Minibinder design against the SUMO ligase PIAS1

A loop tryptophan, with a broad ring for packing and an NH group for hydrogen bonding, is the most distinctive residue of this site on the E3 SUMO-protein ligase PIAS1 from the obscura subgroup. The target chain may represent just one domain, and the binder is a helical minibinder of 72 residues. All structures and effects here are predictions, with no binding measurements behind them.

Target sequence: MTNQGGVTFGFISDQHPIINDMVNSIKKMVAAHSVQKCFLVNNTFAARPDVPNIMVSLNCPVNERKIKVPCRGLACTHFLCFDAAAYLVKSLCENRWTCPLCHKWTPFHELCIDGYFLHVLQSGLLEQLDFEIKVHRNGAWSVPGREYQSISYISA

Starting binder sequence: MEEKKKELEKILRKEFSENIDEQIRKFLVEGHERFEKIAKKYFPDISDDDKRELRDFAITLIVKIYDEWKSQ

The two are predicted to dock like this:
């Protein structure tokens, strides 16, 4: 194992007991930020007046698996998320707490749950092999190729 | 920085010598405030960049301490 900063830390898995406690601590932050989900959609499209929708991956950039607990830093301005447990494991193993998407310093206590992604993942409209969605200007989302059967809207 | 990390480890291991599970859970919830108190007391002239690195390291330390406790 690589020893950085004088602390030796072995490989930790997302099944390690403290990871669950850390994820639960992050979930307590969600209650304060869940109302911001429509804000991120509106800001994304304000800079792109001619684009009718965007394709958004549901996979975590850290482990390349579908996100279970959608997480972001409080300072992140991008729509994409990472998985909370995957970020925790990566950050602990590397002893480095930077967002995998925007590279901003993203310490543990500034992590929060993304309410838009949480709604999508808990919708019941995703199939096992759905790894992307379309996000539309009005805040609605759909699954590519199944738009009429999957269209859903999160009210502001 | 290495000397500051060694000193932080001594401080946290002393604070976590009793009721380790409760202390770690409390640090996960209140860690920003607790770290600021430690930094003001023991590292008063620390730069902002070094303080960020030390704060990230504190989280790694409590996980290490937790893992050692669970292994006993």
């Amino acid at each position: 194992m690589t020893n950085q900063g004088g602390v030796t830390f072995g490989f930790i898995s997302d099944q390690h007991p403290i990871i669950n406690d850390m994820v639960n601590s992050i979930k307590k932050m969600v209650a304060a930020h869940s109302v911001q989900k429509c804000f991120l959609v509106n800001n994304t499209f304000a800079a792109r007046p001619d684009v009718p929708n965007i394709m958004v991956s549901l996979n975590c950039p850290v482990n390349e698996r579908k996100i279970k607990v959608p997480c972001r830093g409080l300072a992140c301005t991008h729509f994409l998320c990472f998985d909370a447990a995957a970020y925790l494991v990566k950050s602990l193993c590397e002893n480095r707490w930077t967002c995998p998407l925007c590279h901003k310093w993203t310490p543990f206590h500034e992590l929060c749950i993304d309410g838009y992604f949480l709604h999508v993942l808990q919708s019941g409209l995703l199939e096992q092999l759905d790894f992307e969605i379309k996000v539309h200007r009005n805040g609605a989302w759909s699954v590519p190729g199944r738009e009429y059967q999957s269209i859903s809207y999160i009210s502001a | 920085m290495e000397e500051k990390k060694k000193e932080l480890e001594k401080i946290l291991r002393k604070e976590f010598s009793e009721n380790i599970d409760e202390q770690i859970r409390k640090f996960l919830v209140e860690g920003h405030e607790r770290f600021e108190k430690i930094a003001k007391k023991y590292f008063p002239d620390i730069s902002d960049d070094d303080k960020r690195e030390l704060r990230d390291f504190a989280i790694t330390l409590i996980v290490k301490i937790y893992d050692e406790w669970k292994s006993q």

At the start, binder helix 3 supplies most of the interface. Its Asp56 and Ile59 lie against that tryptophan, target Trp97, while its Val63 meets target Phe9, Ile18 and Leu92, and its Asp67 hydrogen bonds to target His16. From helix 2, binder Arg25 forms a salt bridge with target Asp21, and binder Leu28 rests on target Met22 and Phe108. Every substitution is in the binder, and each mutant is built on and compared with the reference, the best design up to that point.

R55S/D56N is predicted to boost binding. In helix 3, binder Arg55 lies against target Trp105 and pairs with target Glu110, whereas serine only grazes target His109. Binder Asn56 keeps the aspartate's packing on target Trp97 and Trp105, adds Pro107, and hydrogen bonds to the backbone of Phe108 instead of to Trp105. Unlike aspartate, asparagine can donate a hydrogen bond, which may suit this loop, though neither substitution is tested alone. Binder Arg52 takes over the salt bridge to target Glu110, and binder Leu28 trades target Phe108 for Ile18 and Asp21. Both substitutions enter the reference.

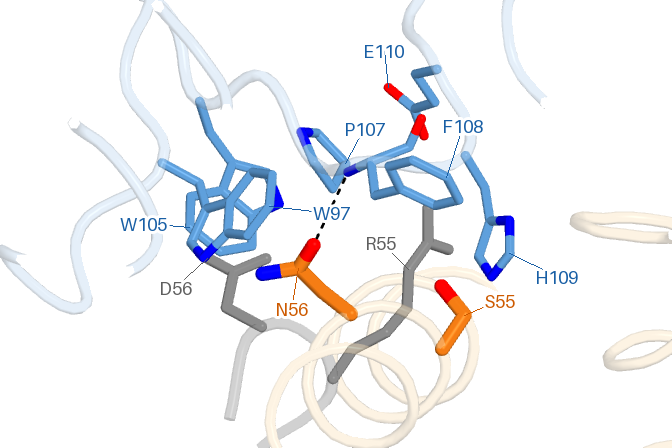
D56N and R55S beside target Trp97, Trp105, Phe108 and Glu110, with old side chains in gray, new ones in orange and target residues in blue. Only one of the repeated predictions is pictured each time, with dashes for its possible hydrogen bonds; some don't hold up in repeat predictions, and the text doesn't count them.

With R25Y/L28E, predicted affinity decreases sharply. The model cannot place this mutant with confidence, so only the former contacts offer clues. Binder Arg25 sits against target Asp21, and binder Leu28 against target Ile18, Asp21 and Met22. The mutant removes a positive charge near the aspartate and puts a negative one on a largely nonpolar patch, and either could be costly.

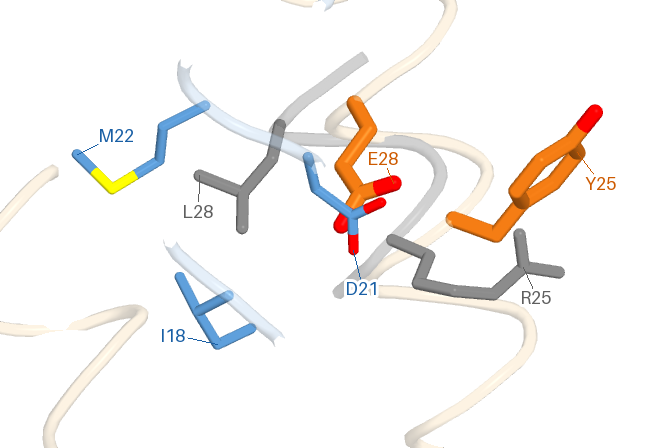
L28E and R25Y near target Ile18, Asp21 and Met22, with the mutant overlaid on the reference pose.

R52F/D67E is far inferior by the score and has no reliable pose. The substitutions affect opposite ends of the contact surface of helix 3. Phenylalanine cannot replace the salt bridge from binder Arg52 to target Glu110. Glutamate keeps the charge of binder Asp67, but its extra length may misalign the hydrogen bond to target His16.

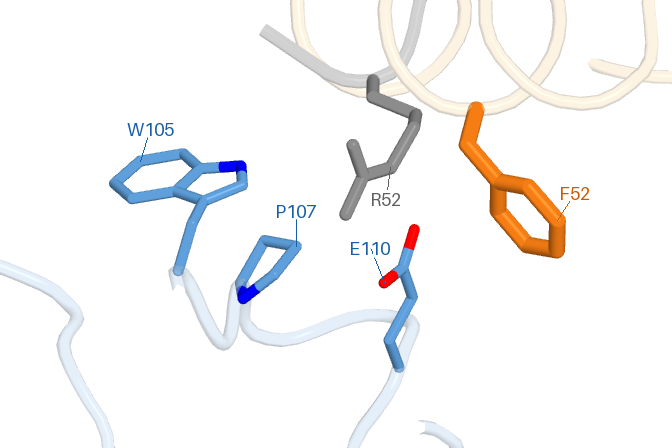
R52F near target Trp105, Pro107 and Glu110, superimposed on the reference pose.

L28Y/V29E/V63M is much less likely to bind, by the model. Binder Tyr28 keeps the leucine's contacts with target Ile18 and Met22 and its backbone hydrogen bond to target Ser25, but loses Asp21. Binder Val29 has a backbone hydrogen bond to target Lys28, which the glutamate merely brushes. In helix 3, binder Met63 reaches target His16 and Ile18 as well as Leu92, the valine's partner. The larger side chains may crowd the interface, but the contacts do not single out a cause.

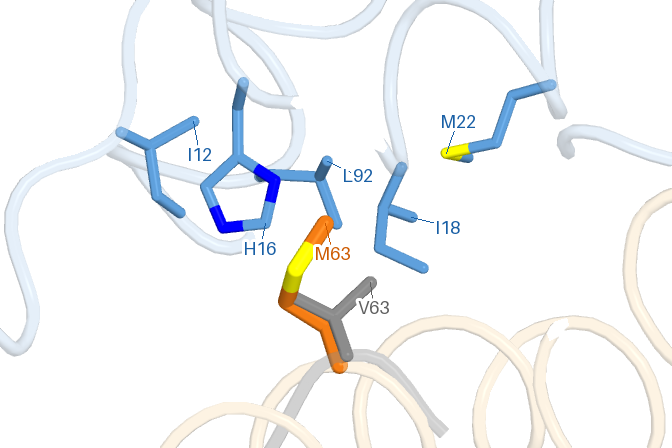
V63M among target Ile12, His16, Ile18, Met22 and Leu92.

V29L/R52F is predicted to diminish binding greatly, and its placement on the target is uncertain. Leucine could in principle keep the backbone hydrogen bond from binder position 29 to target Lys28, although it adds bulk. Phenylalanine at binder position 52 again removes the charge facing target Glu110. Its presence in both poor mutants casts suspicion on R52F without isolating it.

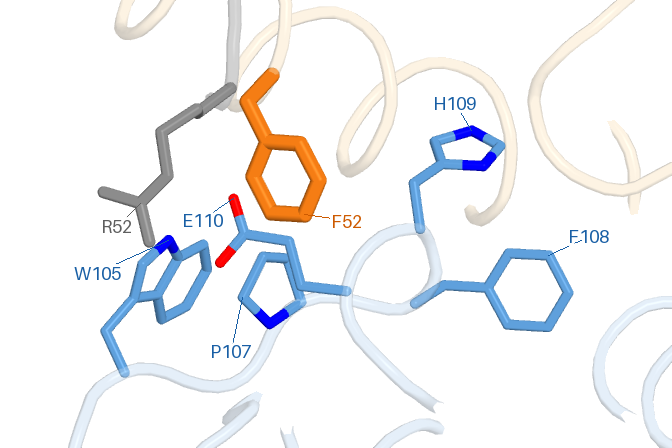
R52F near target Trp105, His109 and Glu110, with the mutant laid over the reference pose.

Predicted affinity increases with L28I. Like the leucine, binder Ile28 packs against target Ile18, Asp21 and Met22 and makes a backbone hydrogen bond to target Ser25. Elsewhere, contact with target Trp105 passes from binder Asn56 to binder Arg52. The gain belongs to this one substitution, yet the unchanged partners do not explain it. Isoleucine branches closer to the backbone and may simply fit the target helix more snugly. This mutant becomes the reference.

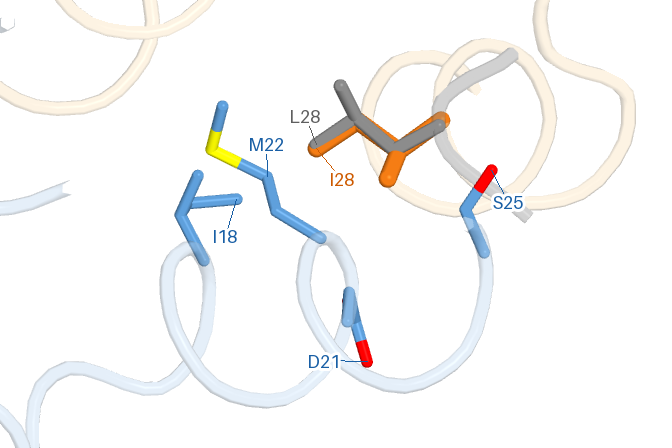
L28I against target Ile18, Asp21, Met22 and Ser25.

I24E/H32F/E53Q is markedly inferior by the score, with no dependable pose. In the reference, binder Ile24 and Glu53 make only glancing contact with target Ile18 and Trp105, respectively, while binder His32 packs against target His109. Phenylalanine keeps a ring at position 32 but cannot hydrogen bond like histidine. Ile24 may also support the binder's own fold, which a charge could disturb.

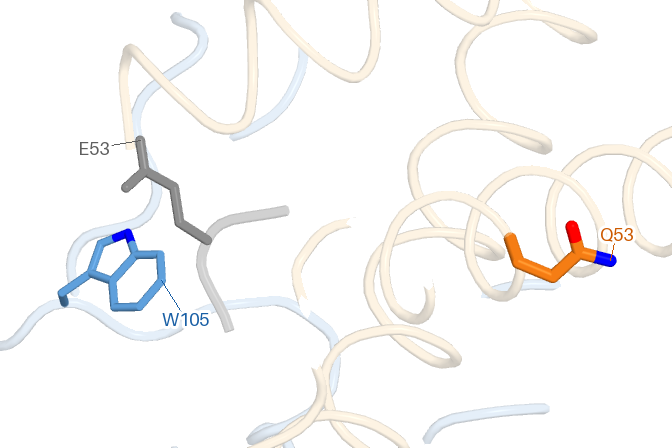
E53Q beside target Trp105, overlaid on the reference pose.

The model rates I24S/V29L far less likely to bind and finds no convincing placement for it. Both positions are in binder helix 2, where Ile24 hardly reaches target Ile18 and Val29 bonds to target Lys28 through the backbone. Such modest contacts do little to explain the drop. Both polar replacements of Ile24 accompany large losses, consistent with a structural role, but V29L also appears in another poor mutant.

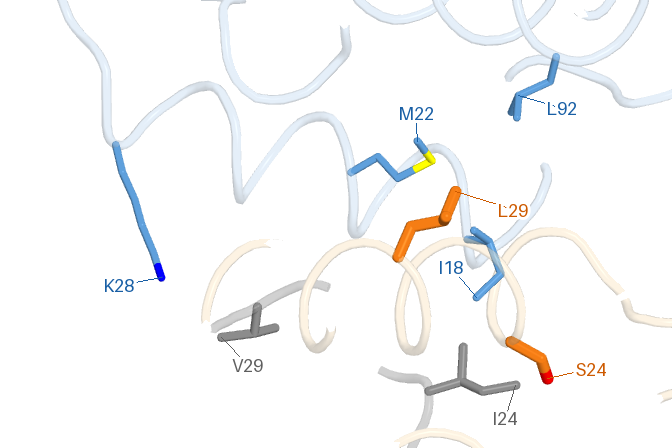
V29L and I24S near target Ile18, Met22 and Lys28, superimposed on the reference pose.

S55E/T60V is superior by the score. Binder Ser55 hydrogen bonds to target His109, and the longer glutamate packs against that ring instead. Binder Thr60 only skims target Leu92, Asn95 and Trp97, whereas valine makes packing contact with Trp97. Replacing a hydroxyl with a methyl preserves shape and plausibly suits the aromatic surface, though the credit cannot be divided between the substitutions. Binder Tyr66 also gains target Pro17. The reference now carries both changes.

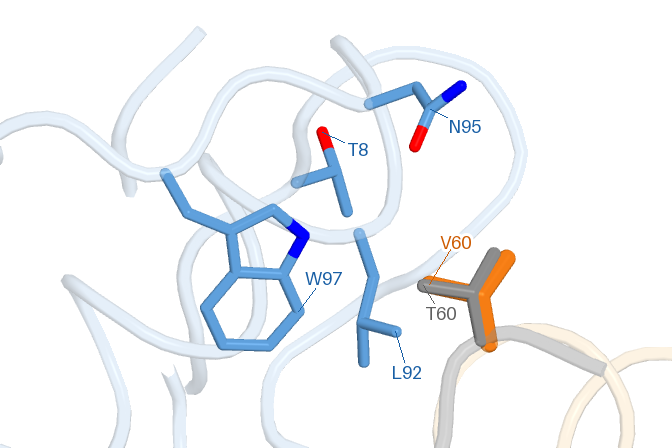
T60V beside target Leu92, Asn95 and Trp97.

With I59M, predicted affinity decreases steeply. In helix 3, binder Ile59 lies against target Phe108 and His109, while methionine reaches target Met22, Trp97 and Phe108. Binder His32 and Val63 gain contacts too, but binder Val60 loses target Trp97, and binder Ile28 loses its backbone hydrogen bond to target Ser25. The longer side chain may fit poorly among its present neighbors, although the contacts alone do not account for so large a fall.

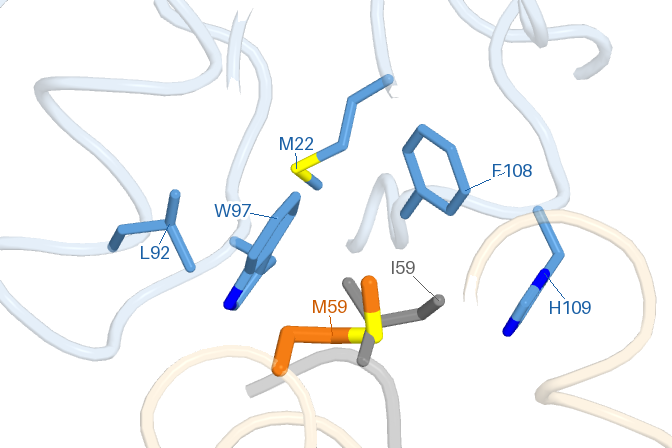
I59M among target Met22, Leu92, Trp97, Phe108 and His109.

R25H/E55Y/V63K is predicted to diminish binding severely and yields no trustworthy pose. Histidine is shorter than binder Arg25 and mostly neutral, so it is a poor replacement in the salt bridge to target Asp21. Tyrosine adds bulk where binder Glu55 meets target His109. Lysine brings a charge to where binder Val63 rests on target Leu92, probably an unfavorable setting for it.

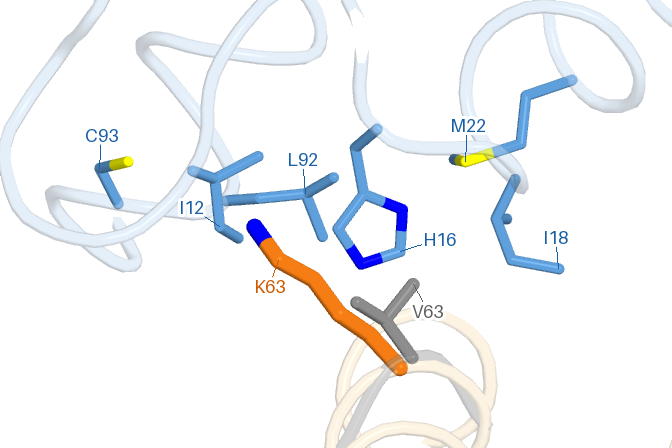
V63K near target Ile12, His16, Ile18 and Leu92, laid over the reference pose.

R52W is much inferior by the score, and the model cannot settle on a pose. Binder Arg52 both packs against target Trp105 and pairs with target Glu110. Tryptophan offers a large surface but is rigid and uncharged. This single substitution agrees with the R52F mutants and suggests that the position prefers a flexible, positive side chain to an aromatic ring.

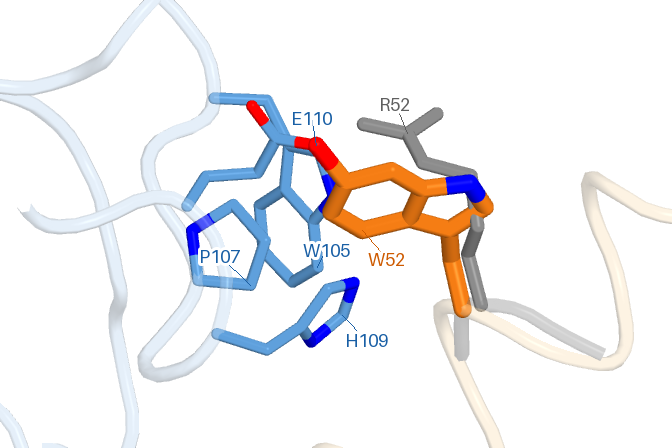
R52W near target Trp105, Pro107, His109 and Glu110.

R25I/I59L/D67V is far less likely to bind, by the model. Binder Ile25 still touches target Asp21 but cannot form the arginine's salt bridge. Binder Val67 packs against target Ile12 and His16 without the aspartate's hydrogen bond. Binder Leu59 exchanges target His109 for Met22 and Trp97 and keeps Phe108. The pose shifts, with binder Ile28 losing target Asp21 and Ser25 and binder Tyr66 losing target His16. The two lost polar links may have helped hold the helices in register.

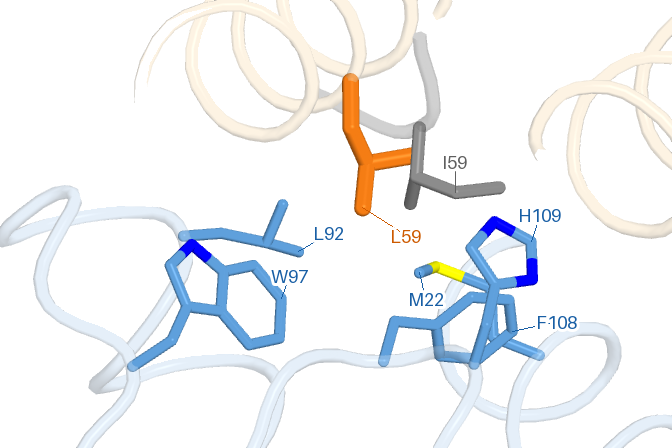
I59L among target Met22, Leu92, Trp97, Phe108 and His109.

Predicted affinity increases with R52K/N56G/I59M. Binder Lys52 stays on target Trp105 but lacks the salt bridge to Glu110, so that bridge is dispensable here. Binder Gly56 gives up the asparagine's packing on target Trp97 and Pro107 and its bond to Phe108, and makes a backbone hydrogen bond to Trp97. Binder Met59 again spans target Met22, Trp97 and Phe108. Binder Ile28 gains target Phe108 but loses its bond to Ser25, and binder Val60 loses target Trp97. Binder His32 and Glu55 now both hydrogen bond to target His109.

Since I59M alone is strongly unfavorable, its accompanying substitutions evidently matter. Glycine, about one helical turn away, may free the room that methionine needs, though a contribution from lysine cannot be excluded. All three substitutions pass into the reference.

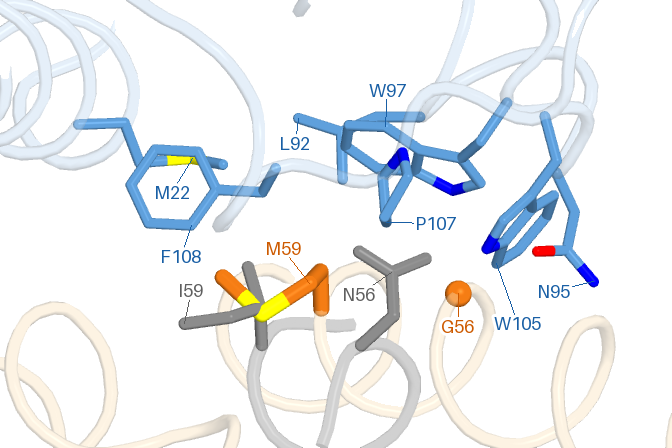
I59M and N56G near target Met22, Trp97, Trp105 and Phe108.

I24F/K52A/E55A is predicted to diminish binding substantially, leaving the pose uncertain. The alanines remove the side chains through which binder Lys52 covers target Trp105 and binder Glu55 hydrogen bonds to target His109, probably loosening the hold on that loop. Phenylalanine at binder position 24, where isoleucine only grazes target Ile18, may also strain helix 2.

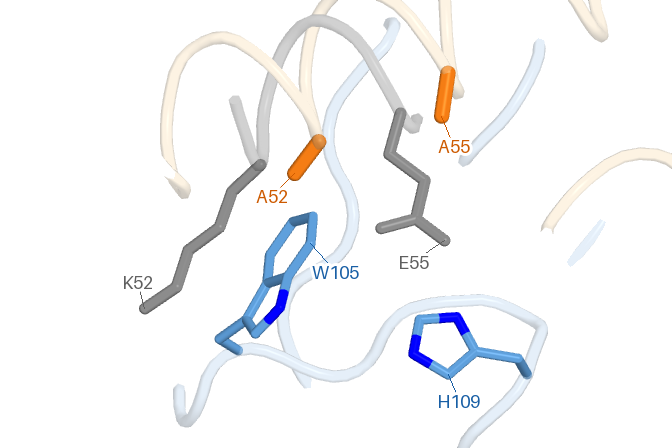
K52A and E55A beside target Trp105 and His109.

E55Q/M59S/Y66I is greatly inferior by the score and cannot be placed reliably. Glutamine could still hydrogen bond to target His109, as binder Glu55 does. Serine, however, is too small to fill the space of binder Met59 among target Met22, Trp97 and Phe108, and isoleucine lacks the ring that binder Tyr66 lays across target His16, Pro17 and Ile18. Lost packing is a likely cause.

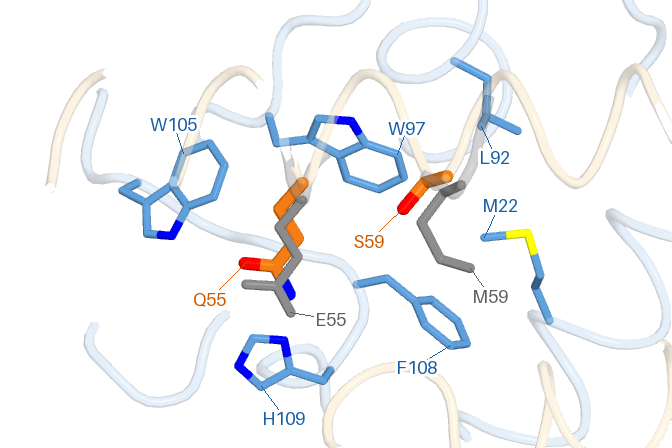
M59S and E55Q near target Met22, Trp97, Phe108 and His109, overlaid on the reference pose.

The best design overall is the reference produced by R52K/N56G/I59M. It differs from the start by L28I/R52K/R55E/D56G/I59M/T60V, is far superior to it by the score, and has a confidently modelled interface.

Final binder sequence: MEEKKKELEKILRKEFSENIDEQIRKFIVEGHERFEKIAKKYFPDISDDDKKELEGFAMVLIVKIYDEWKSQ

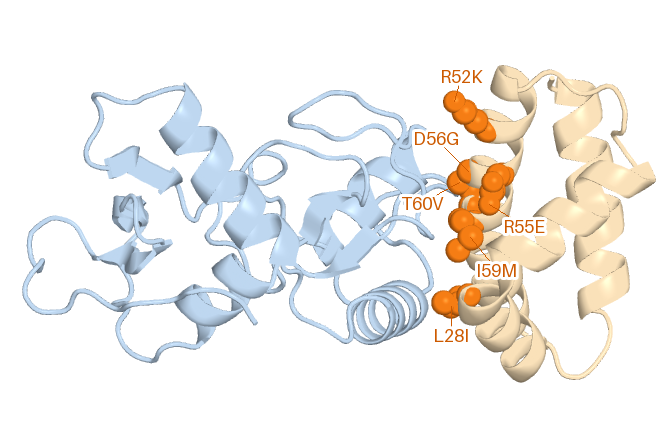
The final complex, with the target in pale blue, the binder in pale orange and side chains that differ from the start as orange spheres.

The predictions favor a nonpolar center fitted to the target's shape. Binder Ile28 covers target Ile18, Met22 and Phe108, and binder Met59 reaches target Met22, Trp97 and Phe108, although methionine is favored only together with Gly56 and Lys52. Compact valines at binder positions 60 and 63 meet target Leu92 and the nearby Phe9, Ile12 and Ile18, and the ring of binder Tyr66 covers target His16 through Ile18.

Around this center, the model favors binder Arg25 opposite target Asp21, binder Asp67 at target His16, hydrogen bonding from binder His32 and Glu55 to target His109, and a long, positive side chain at binder position 52 against target Trp105. The clearest changes to avoid are tryptophan at binder position 52 and I59M on its own. Combined mutants argue more tentatively against charge or added bulk at binder positions 28 and 63, and against replacing binder Ile24, Arg25, Val29 or Asp67.